The target is a winged helix-turn-helix transcriptional regulator.

Target sequence: MIVKDSKDVEYDSKNARRIMEVLDLSERGMTISELAKALNLNRHTVTKICERLLLEKKIDYDEKGPAKIFYSIGPSKFVAKIQVSPIEYLWIDVFKNPKYKGEEPFVRINQTKHDNLIRMENKFRSVGAVAIKKSQIADLIKILKSVAEKEFGIKVD

Starting minibinder: KEEQLRETLEEFERFLDEFRRAVERVIAAGAGSEEGQDAMRTLSASFAFLTESFARRFARILSQ

Predicted starting complex, target first:
């Protein structure tokens, strides 16, 4: 990891706020090209900032054909955090009114790992996430209960 | 066609609500500061871009 000087950190921070503001307004989300055009920024700058925002869990993306469409993760409701190791957590959030059109409500389970590089202010990095749609939650719970009981002998109420 | 128009209008109304709230946040935080002025410039640029996108979407639906 490379330590950036204070001017680079200030510039990235200002433009990160601008990107978040645009994404908060765009229900459909935006591509790198659209963000660059809307904010009059070069694409390289937008790409680097979006990579950071992904690591900070402030945005996510969906793939529509060949393009990545970025969207703000909020508004969501944090439900729970499960520590799975000294440096790993599962984050559980509910999206009752997802901004992206056509999505039903869902639960997101996002796994993060603490980044222990001393020079990084981002302490957690996502290693993967899944979205469980509202219509699938009951089936998933039933299956996980069966796995816990059948494979591991764990009683689940 | 008619359902597409309703859905697009509802999305536009939600966008306007979010934009209003974003402007209110800037005002509450101090619109006169350099940070507030930068935020307003960003909101203005976003508004222009997104409203143009909505206009094209409405025109596309009406031409079907």
């Amino acid at each position: 990891m490379i330590v950036k000087d204070s001017k680079d950190v200030e510039y990235d921070s200002k433009n990160a706020r601008r990107i978040m503001e645009v994404l908060d307004l765009s229900e459909r989300g935006m591509t790198i090209s659209e963000l660059a055009k809307a904010l009059n920024l070069n694409r390289h700058t937008v790409t680097k900032i979006c990579e950071r925002l992904l690591l900070e869990k402030k945005i996510d993306y969906d793939e529509k054909g060949p393009a990545k469409i970025f969207y703000s993760i909020g508004p969501s409701k944090f439900v729970a955090k499960i520590q799975v190791s000294p440096i790993e957590y599962l984050w559980i959030d509910v999206f009752k009114n997802p901004k992206y059109k056509g999505e039903e409500p869902f639960v997101r389970i996002n796994q993060t790992k603490h980044d222990n590089l001393i020079r990084m202010e981002n302490k957690f990095r996502s290693v993967g996430a899944v979205a469980i749609k509202k219509s699938q939650i009951a089936d998933l719970i039933k299956i996980l209960k069966s796995v816990a009981e059948k494979e591991f002998g764990i009683k689940v109420d | 066609k008619e359902e597409q128009l309703r859905e697009t209008l509802e999305e536009f109304e939600r966008f306007l609500d979010e934009f209003r709230r974003a402007v209110e946040r800037v005002i509450a935080a101090g619109a006169g500061s350099e940070e507030g002025q930068d935020a307003m410039r960003t909101l203005s640029a976003s508004f222009a871009f997104l409203t143009e996108s909505f206009a094209r979407r409405f025109a596309r639906i009406l031409s079907q």

Every structure and binding effect described here was computed, and none was measured.

Round 1 tried F19→H/E52→A, which was predicted to be a worse binder than the starting sequence, the first working design. F19, on the binder's first helix, had rested against the target's L25, while E52, on its second helix, had no lasting partner. The variant could not be placed reliably on the target. Polar histidine probably suited the leucine less well than phenylalanine did, though the two mutations were not tested separately.

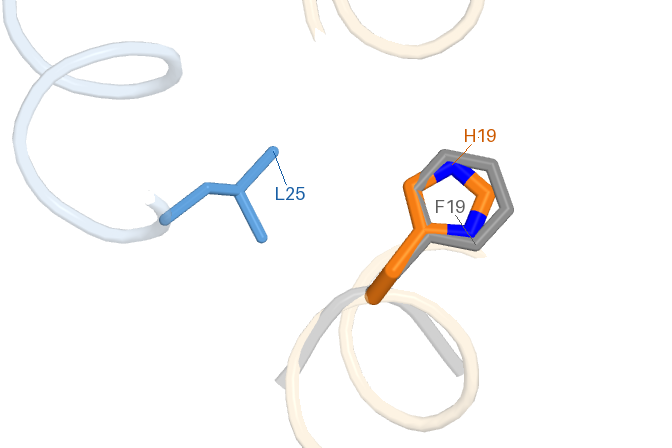
F19→H beside the target's L25, with the old side chain in gray, the new one in orange and the target residue in blue. Only one of the repeated predictions is pictured each time, with dashes for its possible hydrogen bonds; the discussion ignores those that don't recur across predictions.

In round 2, the D38→Y variant, modelled with the target, seemed a weaker binder. D38, on the second helix, had formed a salt bridge with the target's K14. No dependable complex emerged with tyrosine, which plausibly gave up a useful negative charge and added bulk beside a basic patch.

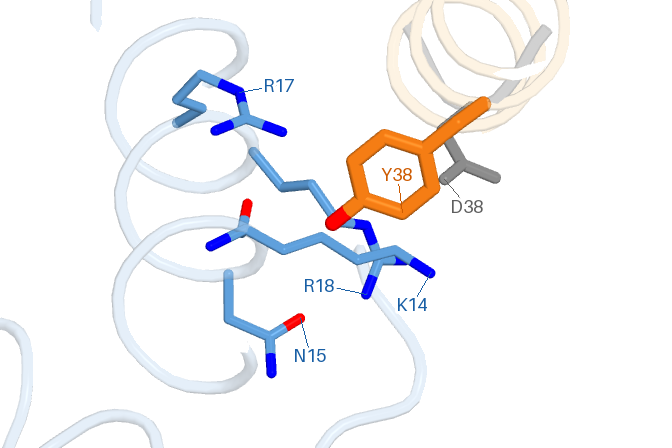
D38→Y laid onto the earlier design's pose, near the target's K14, N15, R17 and R18.

Bearing E18→L/T42→R in round 3, the binder was predicted to hold the target less strongly. Its E18 had only grazed the target's L25 and K99, but T42 had hydrogen-bonded to the target's R18 and sat against both R18 and E21. The new contacts were uncertain. A long, positive arginine may have crowded and repelled R18, although the leucine could share the blame.

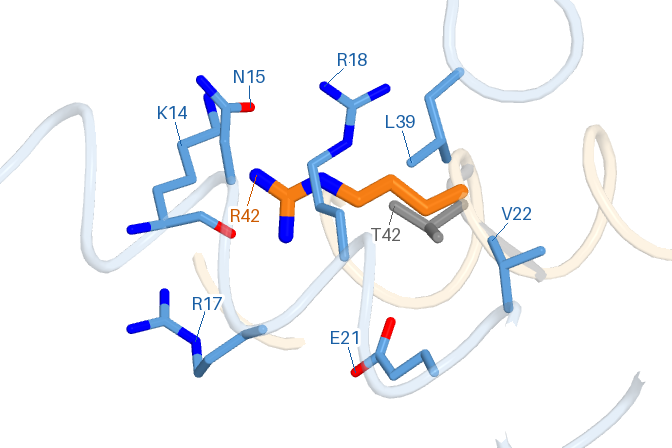
T42→R overlaid on the earlier pose, among target residues including R17, R18, E21 and V22.

For round 4's R14→N/F49→R variant, computed affinity fell. The binder's R14 had made a salt bridge with the target's E27, and its F49 had nestled among the target's M30, E34, K37 and A38. The model found no convincing arrangement without them. Losing either the charge pair or the aromatic packing could account for the drop.

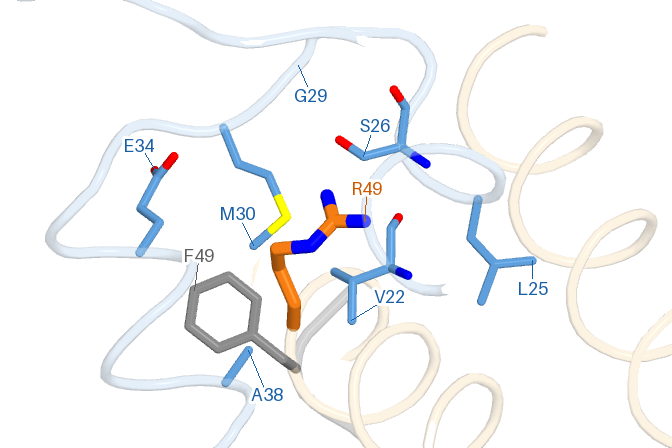
F49→R superimposed on the earlier pose, with target residues including M30, E34 and A38.

Round 5 examined F15→W, and predicted binding was diminished. Like F19 a turn along the first helix, F15 had leaned on the target's L25. Tryptophan kept the aromatic character, yet the binder's position became uncertain, suggesting that the larger ring fitted poorly there.

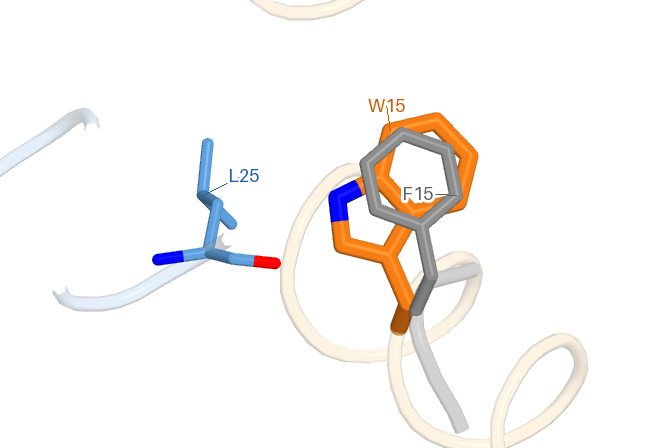
F15→W next to the target's L25.

In round 6, the E18→W variant was a worse predicted binder than the working design, which was still the starting sequence. The first-helix glutamate had merely brushed the target's L25 and K99, and tryptophan yielded no trustworthy placement. Such faint contacts did not explain the loss.

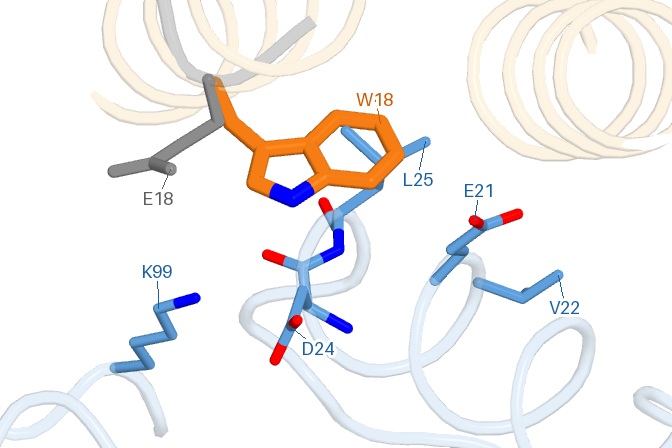
E18→W laid onto the earlier pose, near the target's E21, V22, D24, L25 and K99.

Modelled in complex with the target, round 7's A39→S variant appeared to be a stronger binder. Alanine on the second helix had scarcely reached the target's E21, whereas serine hydrogen-bonded to both R17 and E21. Next door, the binder's D38 gained a salt bridge with that same R17. A hydroxyl apparently gave these charged side chains a partner while adding little bulk. This variant became the working design.

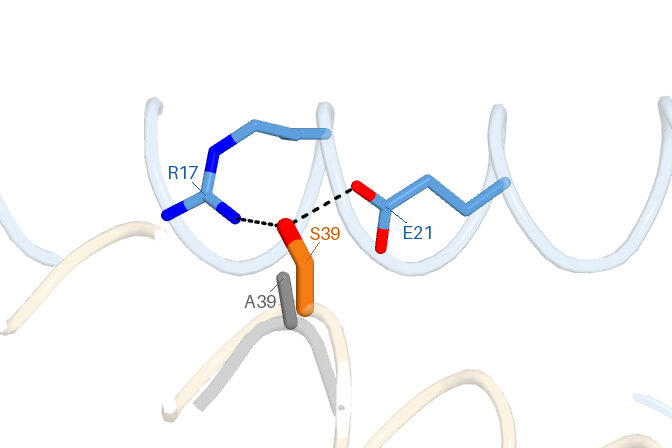
A39→S with the target's R17 and E21.

With R57→L in round 8, the binder was expected to bind far less strongly. R57, late in the second helix, had lain against the target's R28 despite their shared positive charge. Leucine removed that apparent conflict but left no well-defined complex. Arginines can stack through their flat ends, so the contact may have been worth more than the repulsion cost.

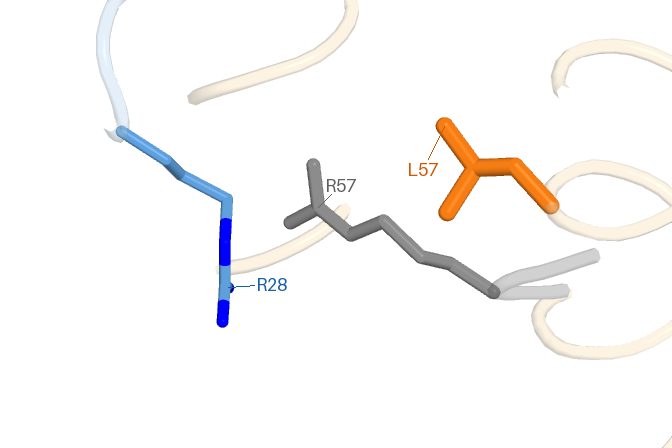
R57→L overlaid on the earlier pose, beside the target's R28.

For the R57→Y variant of round 9, predicted affinity fell steeply relative to the working design. An aromatic ring can in principle lie against an arginine such as the target's R28, but no reliable binding geometry emerged. With both leucine and tyrosine faring badly, arginine's particular reach and shape seemed to matter.

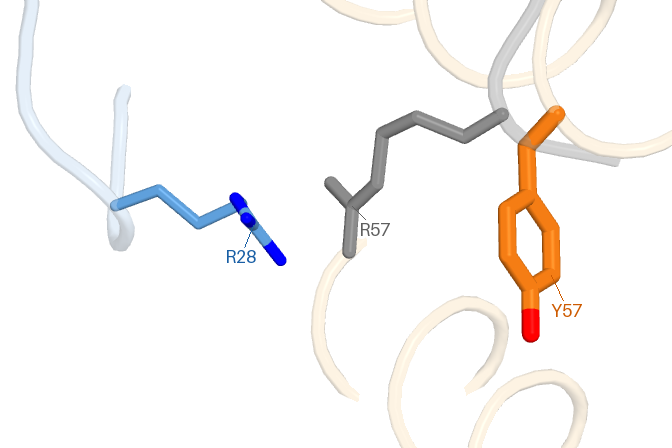
R57→Y superimposed on the earlier pose, beside the target's R28.

Round 10 looked at D38→Q/F49→K, which greatly diminished modelled binding. The binder's D38 had been paired with the target's R17, and F49 had covered the target patch around M30 and A38. Glutamine removed the negative charge, lysine replaced a nonpolar ring with a flexible cation, and the resulting complex was ill defined. Either mutation could have done the damage.

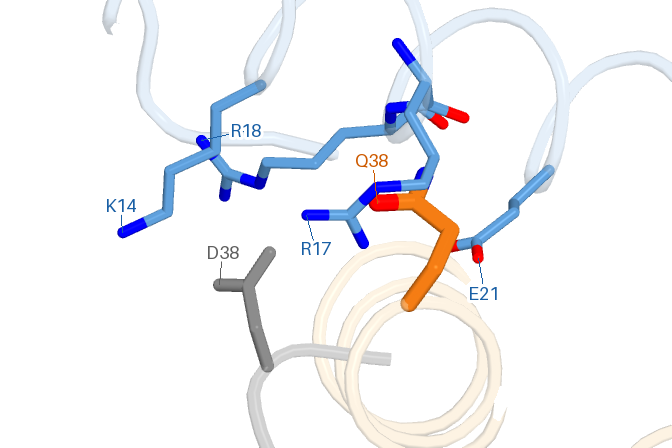
D38→Q laid onto the earlier pose, with the target's K14, R17, R18 and E21.

In round 11, the S53→K variant was predicted to be a better binder than the working design. Serine had made no consistent contact from this spot on the second helix, but lysine formed a salt bridge with the target's E34. Its length and charge probably let it reach a partner that serine could not. The binder's E11 also recovered the salt bridge with the target's R28 seen in the starting design. S53→K joined A39→S in the working design.

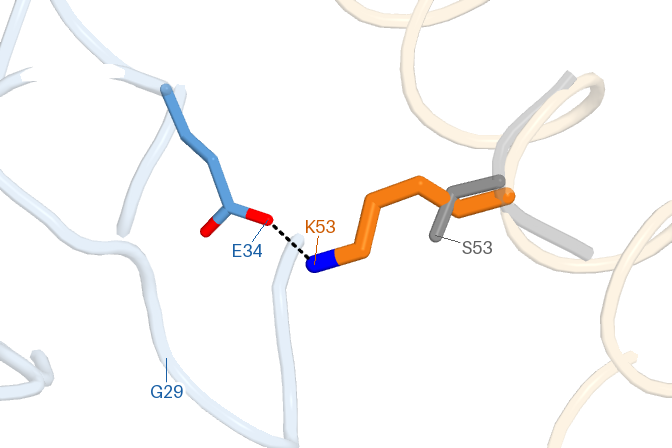
S53→K with the target's G29 and E34.

Round 12's S46→M variant, modelled with the target, looked like a much weaker binder. S46, midway along the second helix, had made only glancing contact with the target's V22 and L25. Methionine might seem a natural match for those nonpolar residues, but the binder no longer settled into a clear position. There was probably too little room for so long a side chain.

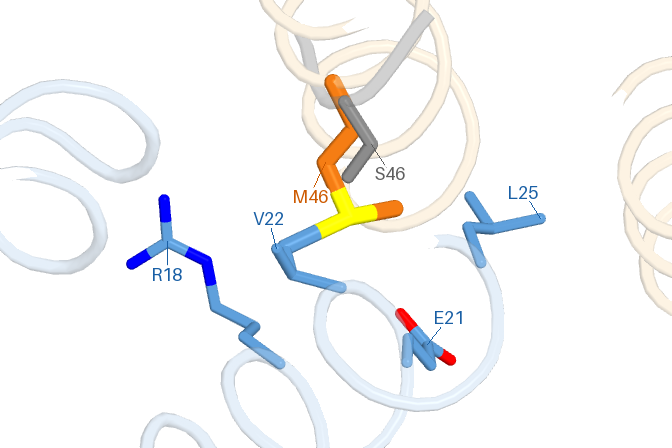
S46→M among the target's R18, E21, V22 and L25.

Carrying F49→D in round 13, the binder was computed to bind far less tightly. The ring's contacts with the target's M30, E34, K37 and A38 gave way to an uncertain interface. This time F49 changed alone, so the loss could be assigned to it. Aspartate, like the arginine and lysine tried earlier, presumably put a charge where a broad nonpolar face was needed.

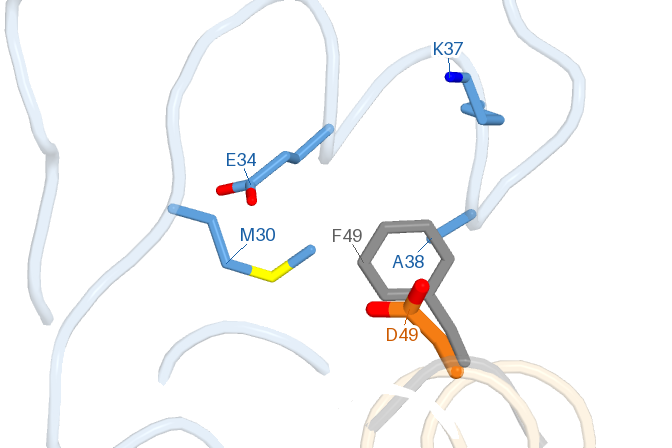
F49→D overlaid on the earlier pose, with the target's M30, E34, K37 and A38.

For E35→R/R57→Y in round 14, expected affinity dropped sharply. The binder's E35 had formed a salt bridge with the target's R17, and its R57 had rested on the target's R28. The variant's own contacts could not be established. Reversing the charge near R17 may have hurt, but R57→Y alone had already been very costly in an earlier working design, so the effect of E35→R remained unknown.

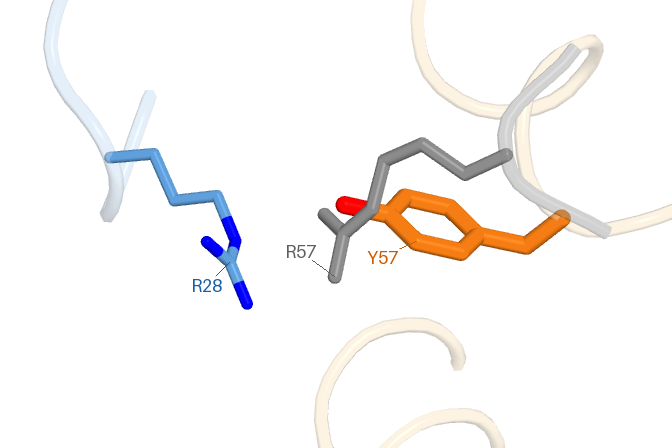
R57→Y laid onto the earlier pose, next to the target's R28.

Round 15 examined R21→K/S46→G, and predicted binding was greatly enhanced. Neither arginine nor lysine at binder position 21 kept any regular contact with the target, and G46 only skimmed the target's V22. The larger changes lay elsewhere: the binder's D38 gained a salt bridge with the target's R18, and its L43 came to rest on the target's L25. Meanwhile, the binder's E11 lost its packing against the target's E27, and T42 lost its hydrogen bond to the target's R18.

Removing the serine side chain may have let the second helix settle closer, which would also fit the result with methionine. Glycine was never tested alone, however, so the credit belonged to the pair. Both mutations entered the working design.

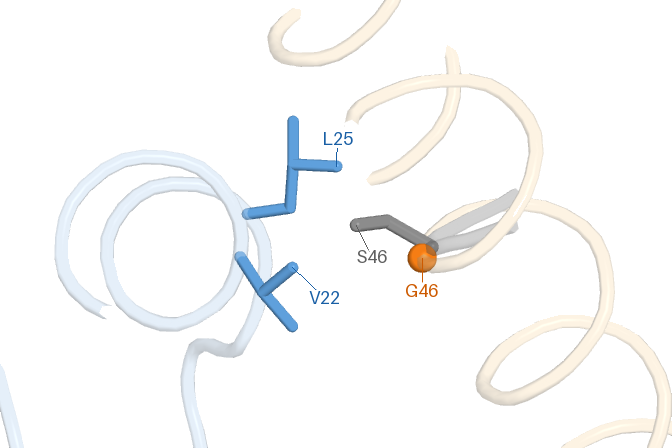
S46→G with the target's V22 and L25.

In round 16, the S39→Y/K53→Y variant was a far worse predicted binder than the working design. S39 had hydrogen-bonded to the target's R17 and E21, and K53 had paired with the target's E34. With the tyrosines, no credible complex was found. One ring was plausibly too large for serine's place and the other lacked lysine's charge, but their effects could not be separated.

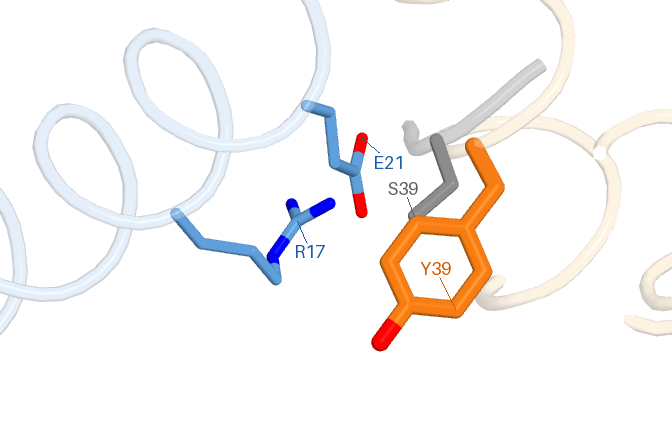
S39→Y beside the target's R17 and E21.

The best design overall carried R21→K/A39→S/S46→G/S53→K. It was predicted to bind far better than the start, and its interface was modelled with confidence.

Final sequence: KEEQLRETLEEFERFLDEFRKAVERVIAAGAGSEEGQDSMRTLSAGFAFLTEKFARRFARILSQ

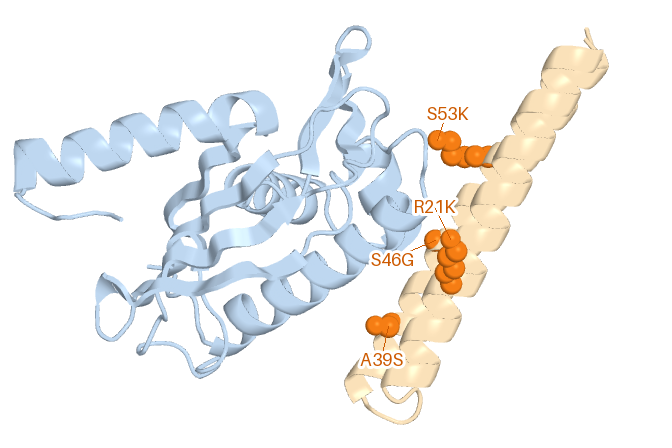
The whole final complex, with the target in pale blue, the binder in pale orange and the side chains that differ from the start as orange spheres.

Taken together, the predictions favored a binder with nonpolar contacts flanked by well-matched polar ones. The binder's F15, F19, L43 and L50 gathered around the target's L25, while its F49 lay across the target's M30, E34, K37 and A38. Between these patches, the best design had glycine at binder position 46, where a very small residue appeared to suit.

On one flank, the target's R17, R18 and E21 were met by acidic side chains at binder positions 35 and 38 and small hydroxyl-bearing ones at 39 and 42. On the other, the favored salt bridges ran from the binder's K53, R14 and E11 to the target's E34, E27 and R28, respectively. Arginine was preferred at binder position 57, even beside the target's R28.

The predictions argued against a charge at binder position 49, a long side chain at 46, tryptophan at 15 or 18, tyrosine at 38, and leucine or tyrosine at 57. Less certainly, since the evidence came from paired mutations, they also favored keeping phenylalanine at 19, keeping 39 and 42 small, and preserving the charges that paired with the target.